# Fitting a helical minibinder to a DUF6966 protein

Our target is a DUF6966 domain-containing protein from Gammaproteobacteria, and our starting design is an 83-residue minibinder.

Target sequence: MKTLIQLLMTCEALLRSVGETFWADKIQAVLKRGGNSLDLYLLEEILSWYGGMGSFNDLMISEYNDHLVEGKDEEKLNNDLNRLRNEIYQEAVRLKRA

Starting binder: SLLEDLAAEARRARERHGSEIDALVEKLEKLLPVLDENPSDRLEQALVTIVEENAQRSIKDPAILAEVKADFERVIAEHEARS

This is the structural model for those sequences.
Amino acid sequence: MKTLIQLLMTCEALLRSVGETFWADKIQAVLKRGGNSLDLYLLEEILSWYGGMGSFNDLMISEYNDHLVEGKDEEKLNNDLNRLRNEIYQEAVRLKRA
Amino acid sequence: SLLEDLAAEARRARERHGSEIDALVEKLEKLLPVLDENPSDRLEQALVTIVEENAQRSIKDPAILAEVKADFERVIAEHEARS
């Protein structure tokens, strides 16, 4: 549980640092509703972000996506986002199955 | 190009649904010159991914969003069948 909450907080911070408020706000809403723990409903909501056209898994950090990337390494930022998304997915699946 | 085909589809959606589609069309209109200046399959695929994700955030009406997503999926599948 703490591991998933930590991943979500780290991901929200990354997204806010580049001005990606749409997805950062979705993560914050889950964190606020969950408090110290994430129930099955919230785990299913997180997992719902990972399917279909235009899902969270399709988000790219890019100057072409209105992100504040001046002076930043876009490739590194996207690698960090990809790692966080993968870890969030895996941990949400693990917790849902536990 | 696929990006041009998606832009045409978005313009048709604006004709049907009006201002709900304005932001998506504007995004596509800004991205087409980016591809024209540096044509590449990698850049086009990145821009298409951005457009797909932006459709999700820019269209509020779920029925309109579902229609646009289905139209985009059809356009993508038709483009892939030609290649």

The binder lays three helices against a largely loop-built site. Helices 2 and 3 surround target Tyr64, helix 3 runs past target Met60 and Asp58 toward Phe22 and Trp23, and helix 4 rests on target Met53.

Every structure and every change in binding here is computed, not measured. Each variant is built on the current lead, the best design so far. Residues belong to the binder unless labelled as the target's.

## Variant 1

We begin with p.Glu53Gln, p.Glu73Ala and p.Val75Ala. Glu53 hydrogen-bonds to target Trp23 and lies against target Asp58, Glu73 touches target Met53, and Val75 makes no lasting contact.

Together they yield a predicted binder about equivalent to the starting design, which stays the lead. Gln53 trades the tryptophan bond for bonds to the backbone of target Gly54 and Ser55, while Ala73 nearly loses the methionine. Gains and losses may cancel.

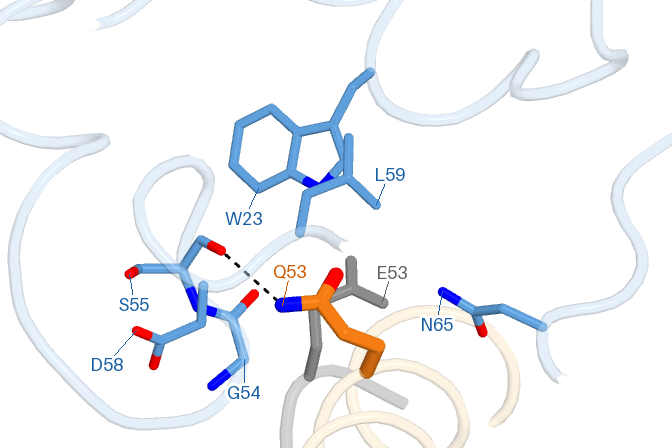
p.Glu53Gln near target Trp23, Gly54 and Ser55, with the old side chain gray, the new one orange and target residues blue. In every panel, a dashed line is a polar contact in that particular model; the text goes by what most predictions agree on, which may be fewer bonds.

## Variant 2

Next come p.Ile50Phe, p.Glu52Trp and p.Phe72Val. Ile50 nestles against target Met60, Tyr64 and Asn65, while Glu52 and Phe72 touch target Met53.

By the model's reckoning, this variant is a far weaker binder. It has no reliable docked position, so crowding by the two new aromatics is only a guess.

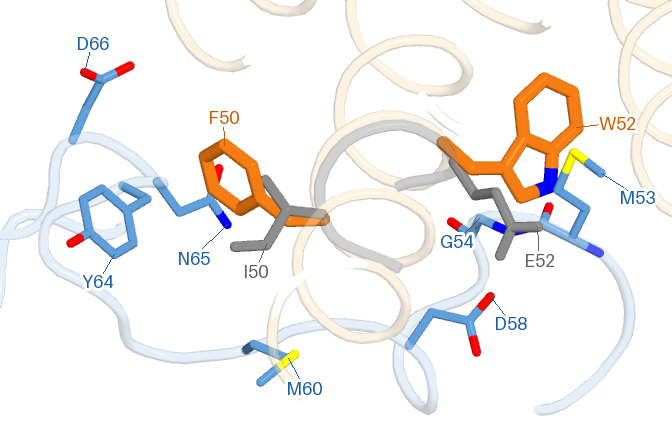
p.Ile50Phe and p.Glu52Trp, overlaid on the lead's pose, near target Met53, Met60 and Tyr64.

## Variant 3

Here p.Leu47Tyr replaces a contact with target Tyr64, and p.Thr49Val one with target Asp58 and Met60.

Introducing them sharply decreases predicted affinity, and the placement becomes uncertain. Tyrosine may be too bulky, or valine may suit the neighboring aspartate less than threonine's hydroxyl does.

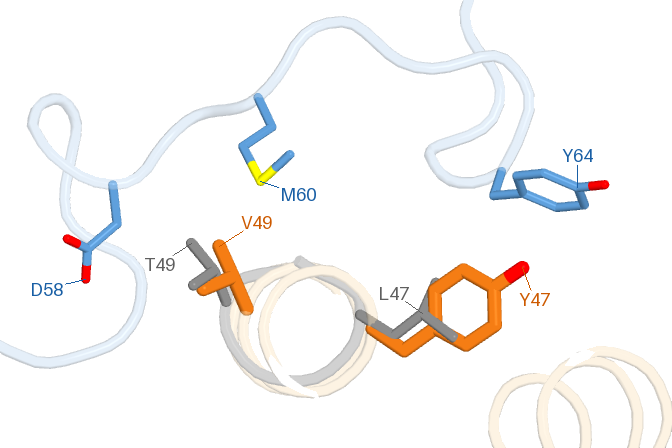
p.Thr49Val and p.Leu47Tyr with target Asp58, Met60 and Tyr64.

## Variant 4

This variant combines p.Lys27Asn, p.Leu47Met and p.Glu53Arg. Lys27 binds target Asp66 and the backbone of target Tyr64, Leu47 touches that tyrosine, and Glu53 bonds to target Trp23.

The computed effect is strongly unfavorable, with no trustworthy complex. Asparagine cannot replace lysine's salt bridge, though any of the three could be responsible.

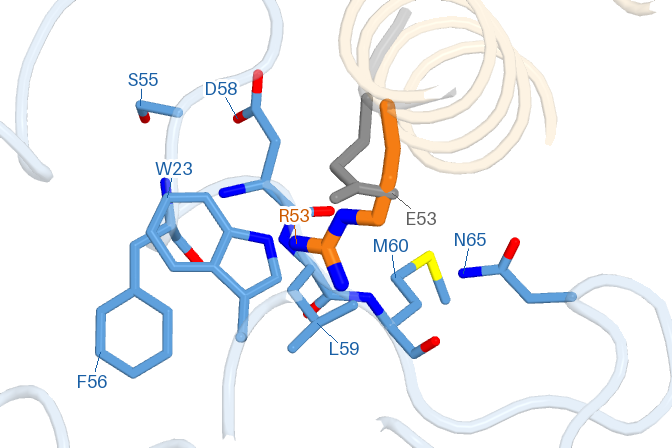
p.Glu53Arg, overlaid on the lead's pose, near target Trp23, Asp58 and Leu59.

## Variant 5

Now p.Ile50Val joins p.Glu53Gln. Ile50 touches target Met60, Tyr64 and Asn65, and Glu53 sits between target Trp23 and Asp58.

Swapped in, the pair boosts predicted binding and becomes the current lead. Gln53 keeps the bond to target Trp23 and adds the backbone of target Gly54 and Ser55, while Val50 gives up target Met60. Nearby, Arg57 takes over from Asn54 in bonding to target Asn65, and Gln56 reaches target Phe22.

A neutral amide plausibly suits this acidic neighborhood, but glutamine brought no net gain in variant 1, so its companions matter.

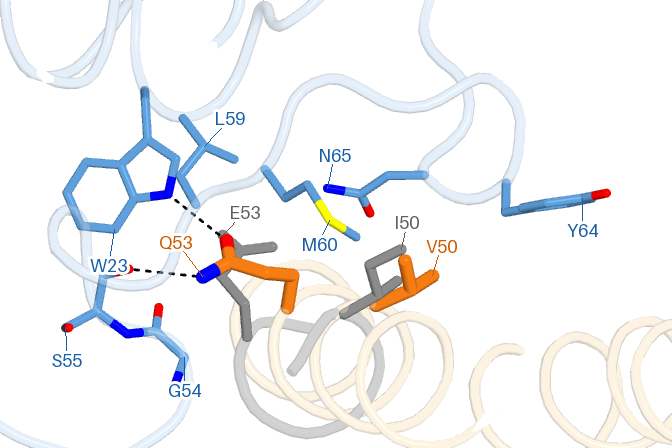
p.Glu53Gln and p.Ile50Val with target Trp23, Gly54, Ser55 and Tyr64.

## Variant 6

The mutations are p.Leu31Tyr, p.Leu47Val and p.Arg57Met. Both leucines flank target Tyr64, and Arg57 engages target Glu20, Phe22 and Asn65.

This mutant should bind far less avidly than the lead, and the model cannot place it confidently. Methionine forfeits arginine's salt bridge, and the tyrosine's cradle may also be distorted.

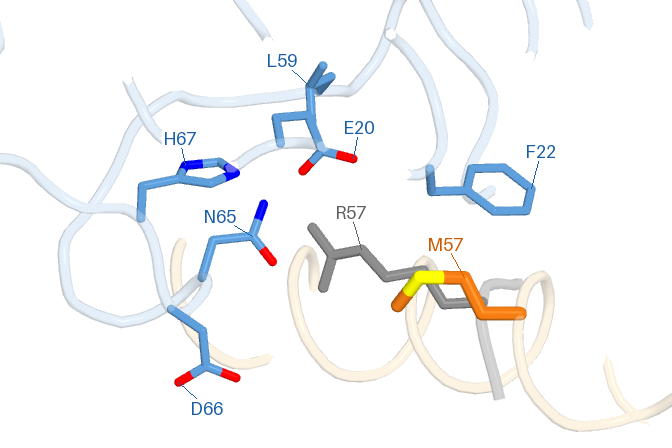
p.Arg57Met near target Glu20, Phe22 and Asn65.

## Variant 7

We try p.Leu43Asn and p.Lys69Arg. Leu43 grazes target Tyr64, while Lys69 rests on target Met53 and bonds to its backbone.

These yield a much looser predicted binder without a settled position. The contacts don't explain why, although losing a leucine could unsettle the binder's own packing.

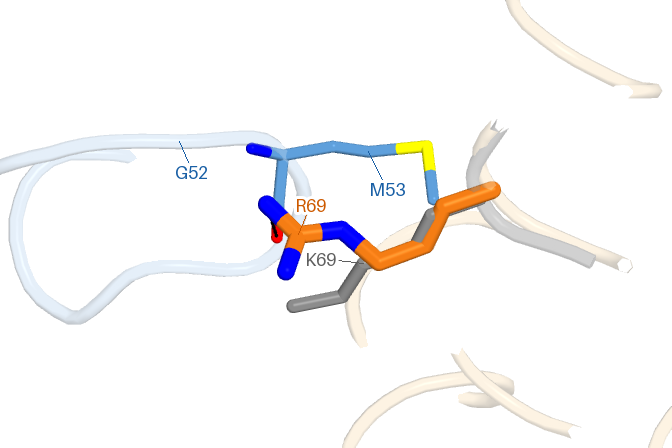
p.Lys69Arg beside target Gly52 and Met53.

## Variant 8

This set is p.Leu43Ala, p.Glu52Lys and p.Gln56Glu. Leu43 is peripheral, Glu52 sits near the like-charged target Asp58, and Gln56 touches target Phe22 and Gly54.

The model rates it far weaker and finds no convincing arrangement. Any benefit from reversing the charge at 52 may be outweighed by the new acid or the lost leucine.

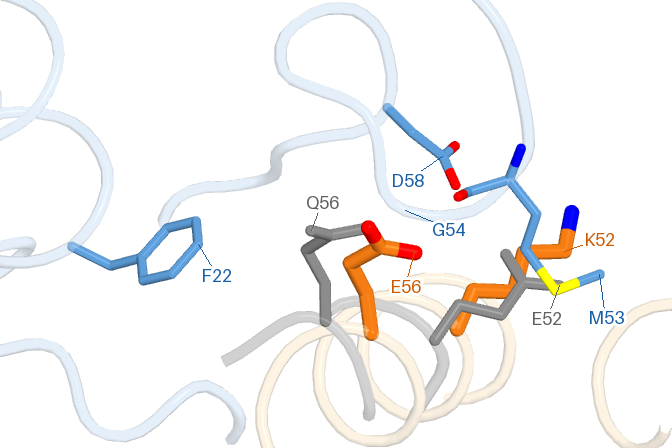
p.Glu52Lys and p.Gln56Glu with target Phe22, Met53 and Asp58.

## Variant 9

With p.Lys27Trp and p.Arg57Met, we replace the salt-bridge partners of target Asp66 and Glu20, respectively.

Predicted affinity drops steeply, and docking is unreliable. Two lost positive charges on an acidic site offer a likely explanation.

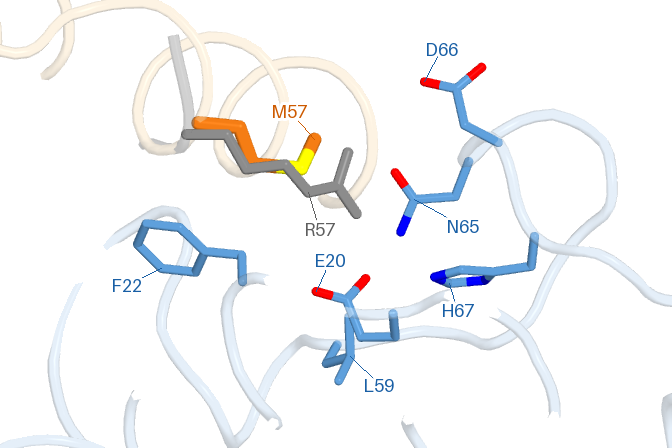
p.Arg57Met, overlaid on the lead's pose, near target Glu20, Phe22 and Asp66.

## Variant 10

The mutations p.Glu52Arg, p.Lys69Pro and p.Glu73Lys all alter residues touching target Met53.

The modelled effect is highly unfavorable, leaving no dependable structure of the complex. Proline cannot make lysine's hydrogen bond and may disrupt helix 4.

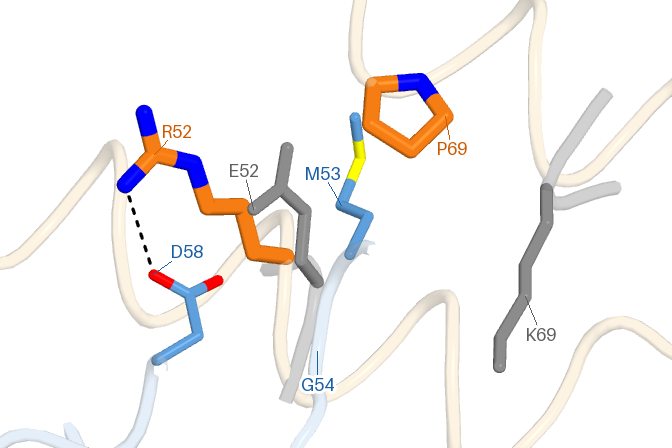
p.Glu52Arg and p.Lys69Pro near target Met53 and Asp58.

## Variant 11

Here are p.Val50Ile, p.Ile64Val and p.Glu73Ala. Val50 touches target Tyr64 and Asn65, Ile64 has no stable target contact, and Glu73 meets target Met53.

The swap impairs predicted binding, so the lead stands. Ile50 and Thr49 regain target Met60, but Ala73 hardly reaches target Met53. These contacts don't clearly account for the decline.

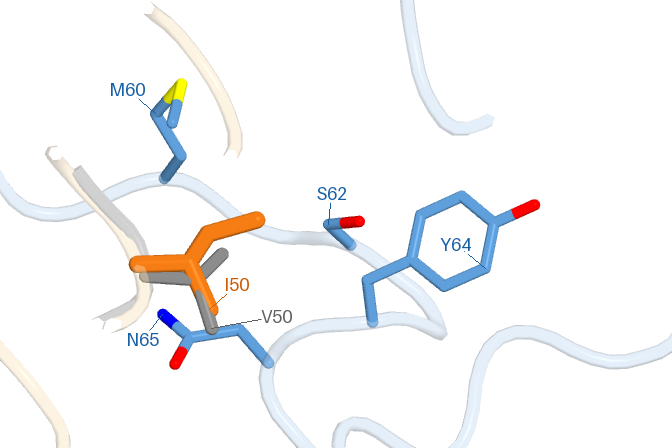
p.Val50Ile with target Met60, Tyr64 and Asn65.

## Variant 12

Next, p.Glu52Trp and p.Lys69Glu change two neighbors of target Met53, including the lysine bonded to its backbone.

This mutant should bind much less avidly. Trp52 picks up a bond to that backbone, but Glu69 disengages, Phe72 loses the methionine and Val50 loses target Tyr64. One new bond apparently cannot offset the wider loosening.

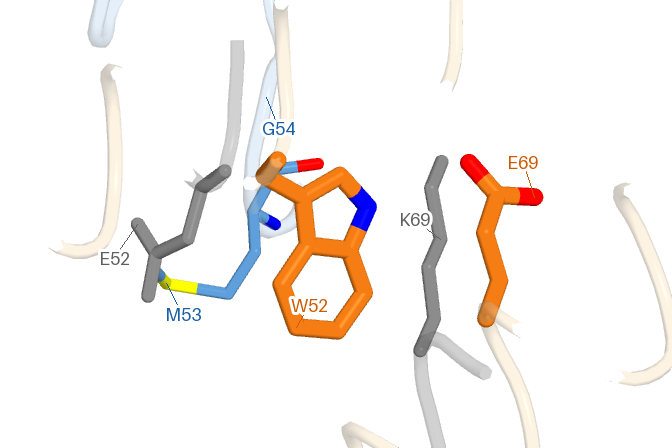
p.Glu52Trp and p.Lys69Glu beside target Met53 and Gly54.

## Variant 13

This variant carries p.Leu28Ala, p.Val50Ile and p.Glu52Gly. Leu28 has no regular target contact, Val50 meets target Tyr64 and Asn65, and Glu52 touches target Met53 near target Asp58.

The trio yields a far tighter predicted binder and becomes the current lead. Ile50 and Thr49 recover target Met60, and Gln53 now bonds to target Asp58. Gly52 only skims the surface, and Glu73 slips off target Met53.

Glycine may help by removing repulsion without adding bulk, unlike the tryptophan, lysine and arginine tried there. No mutation is isolated, however, and isoleucine also appeared in variant 11.

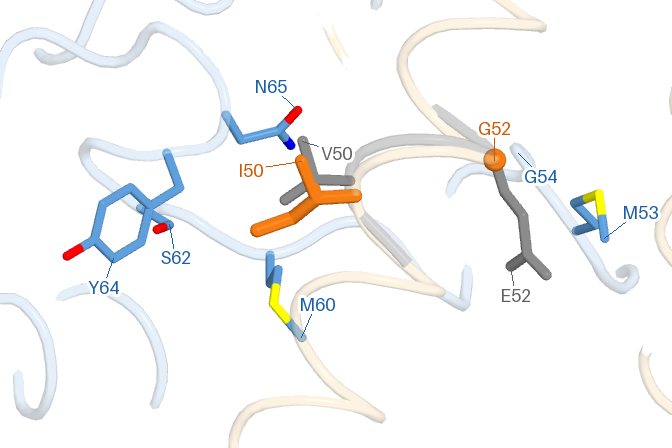
p.Val50Ile and p.Glu52Gly with target Met53, Gly54, Met60 and Tyr64.

## Variant 14

On helix 4 we make p.Phe72Gly and p.Glu73Pro. Phe72 leans on target Met53, which Glu73 now only brushes.

By the model's estimate, this is a far weaker binder. Gly72 scarcely reaches the methionine, and Lys69 lets go too. Two helix-destabilizing residues side by side probably undermine this edge.

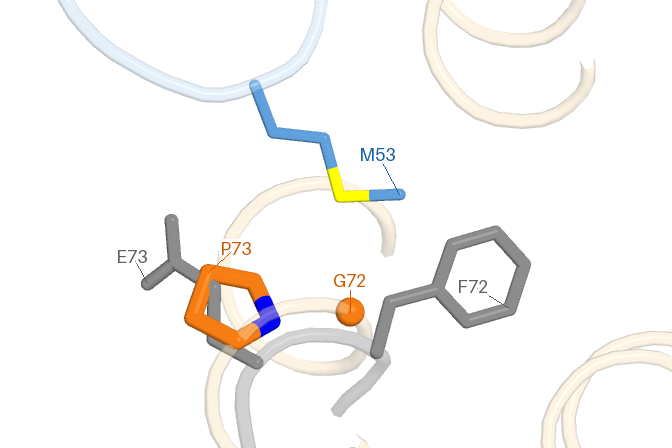
p.Phe72Gly and p.Glu73Pro beside target Met53.

## Variant 15

Now come p.Gln53Asn and p.Phe72Met. Gln53 bonds to target Gly54, Ser55 and Asp58, and Phe72 covers target Met53.

Introducing them leaves predicted affinity about unchanged, and the lead is kept. Asn53 bonds instead to target Asn65 and the backbone of target Asp58 and Met60. Met72 holds target Met53, joined by Glu73 and Ile76. Both positions seem to tolerate similar chemistry in a different shape.

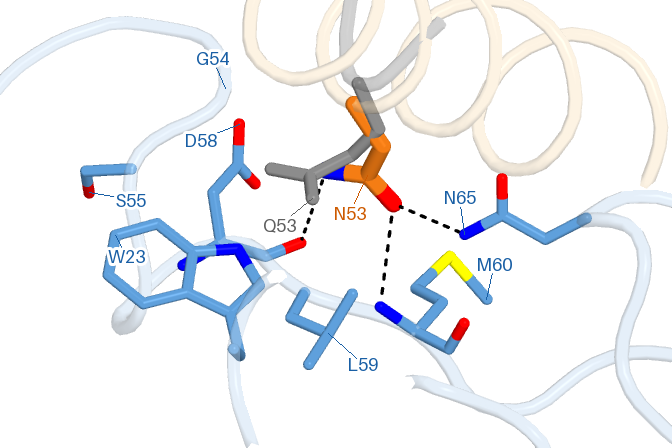
p.Gln53Asn among target Gly54, Ser55, Asp58, Met60 and Asn65.

## Variant 16

We combine p.Val34Met, p.Thr49Asn and p.Arg57His. Val34 touches target Tyr64, and Thr49 touches target Asp58 and Met60. In this lead, Arg57 bridges both target Glu20 and Asp66.

The predicted effect is strongly unfavorable. Met34 keeps the tyrosine, but Leu47 loses it and Asn49 pulls back. His57 retains only target Phe22, probably lacking the reach and charge for the acids.

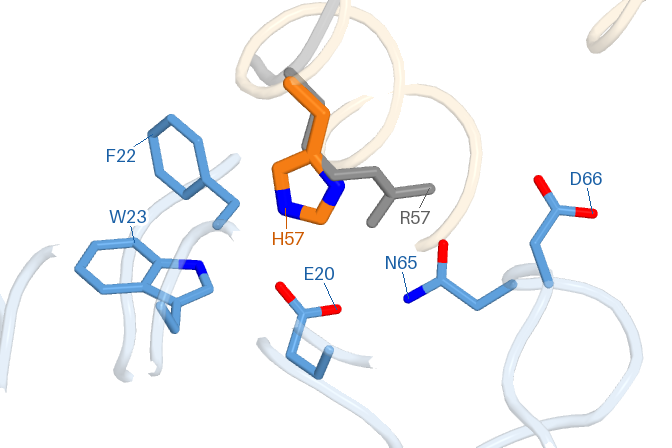
p.Arg57His near target Glu20, Phe22 and Asp66.

## Variant 17

The mutations p.Leu47Asp, p.Arg57Asn and p.Phe72Arg alter contacts with target Tyr64, the target's Glu20 and Asp66, and target Met53, respectively.

Swapped in, they badly impair predicted binding, and no clear binding mode emerges. Putting charges on two hydrophobic contacts while removing the salt bridges is a plausible cause.

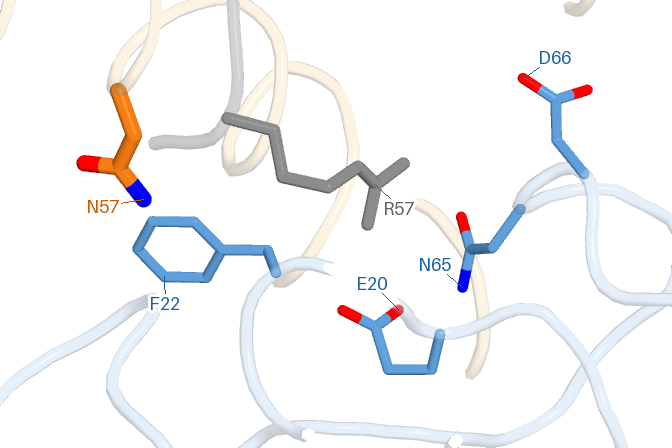
p.Arg57Asn near target Glu20, Asn65 and Asp66.

## Variant 18

Here we have p.Val34Trp, p.Ile50Leu and p.Arg57Tyr. The first two residues touch target Tyr64, and the arginine pairs with target Glu20 and Asp66.

This mutant should bind far less avidly. Trp34 and Leu50 keep the tyrosine, and Tyr57 hydrogen-bonds to target Glu20 and Asn65. Both of the arginine's salt bridges are gone, though, suggesting that neutral bonds are a poor substitute.

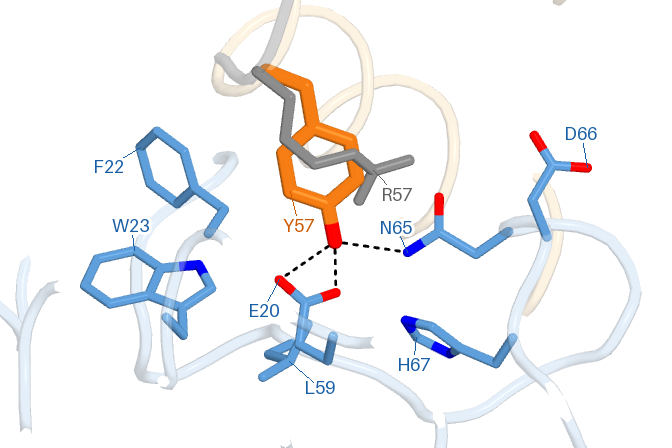
p.Arg57Tyr with target Glu20, Phe22, Asn65 and Asp66.

## Variant 19

This variant makes p.Leu47Ile, p.Ile50Val and p.Ile76Val. Leu47 and Ile50 meet target Tyr64, Ile50 also meets target Met60, and Ile76 grazes target Met53.

They yield a looser predicted binder, so the lead stays. Ile47 loses the tyrosine, although Leu43 moves in, and both Val50 and Thr49 lose target Met60. Valine served in variant 5, so its value seems to depend on its surroundings.

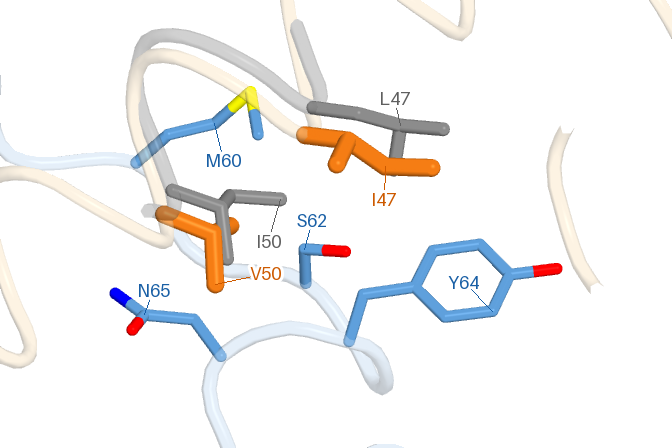
p.Ile50Val and p.Leu47Ile with target Met60, Tyr64 and Asn65.

## What this target wants

The best design is variant 13, which has a confidently modelled interface and is predicted to bind far better than the start. Its net mutations are p.Leu28Ala, p.Glu52Gly and p.Glu53Gln.

Final binder: SLLEDLAAEARRARERHGSEIDALVEKAEKLLPVLDENPSDRLEQALVTIVGQNAQRSIKDPAILAEVKADFERVIAEHEARS

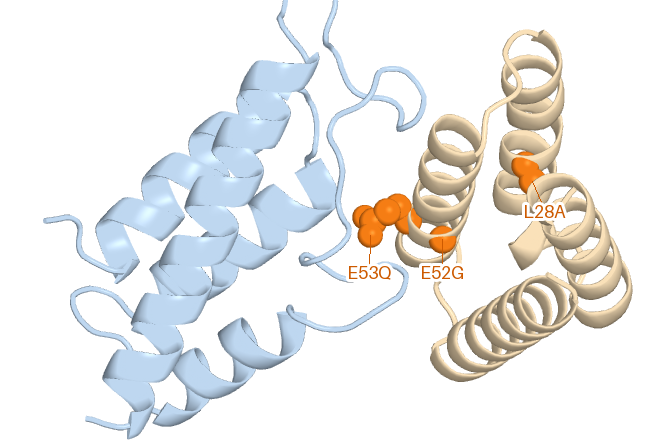
The final complex, with the target pale blue, the binder pale orange and side chains that differ from the start as orange spheres.

The predictions favor an aliphatic cradle for target Tyr64, made of Leu31, Val34, Leu47 and Ile50, with Ala46, Thr49 and Ile50 covering target Met60. They favor long, positive side chains at 27 and 57 for target Asp66 and Glu20. Facing the target loop around Asp58, they prefer a neutral amide at 53 and, tentatively, glycine at 52. Gln56 rests on target Phe22, while target Met53 is best served by Lys69 and a sizeable hydrophobe at 72, either phenylalanine or methionine.

Since mutations always came in groups, the warnings are patterns rather than proofs. The predictions argue against aromatics in the tyrosine's cradle, bulk at 52, prolines in helix 4, and replacing Lys27, Leu47, Arg57 or Lys69.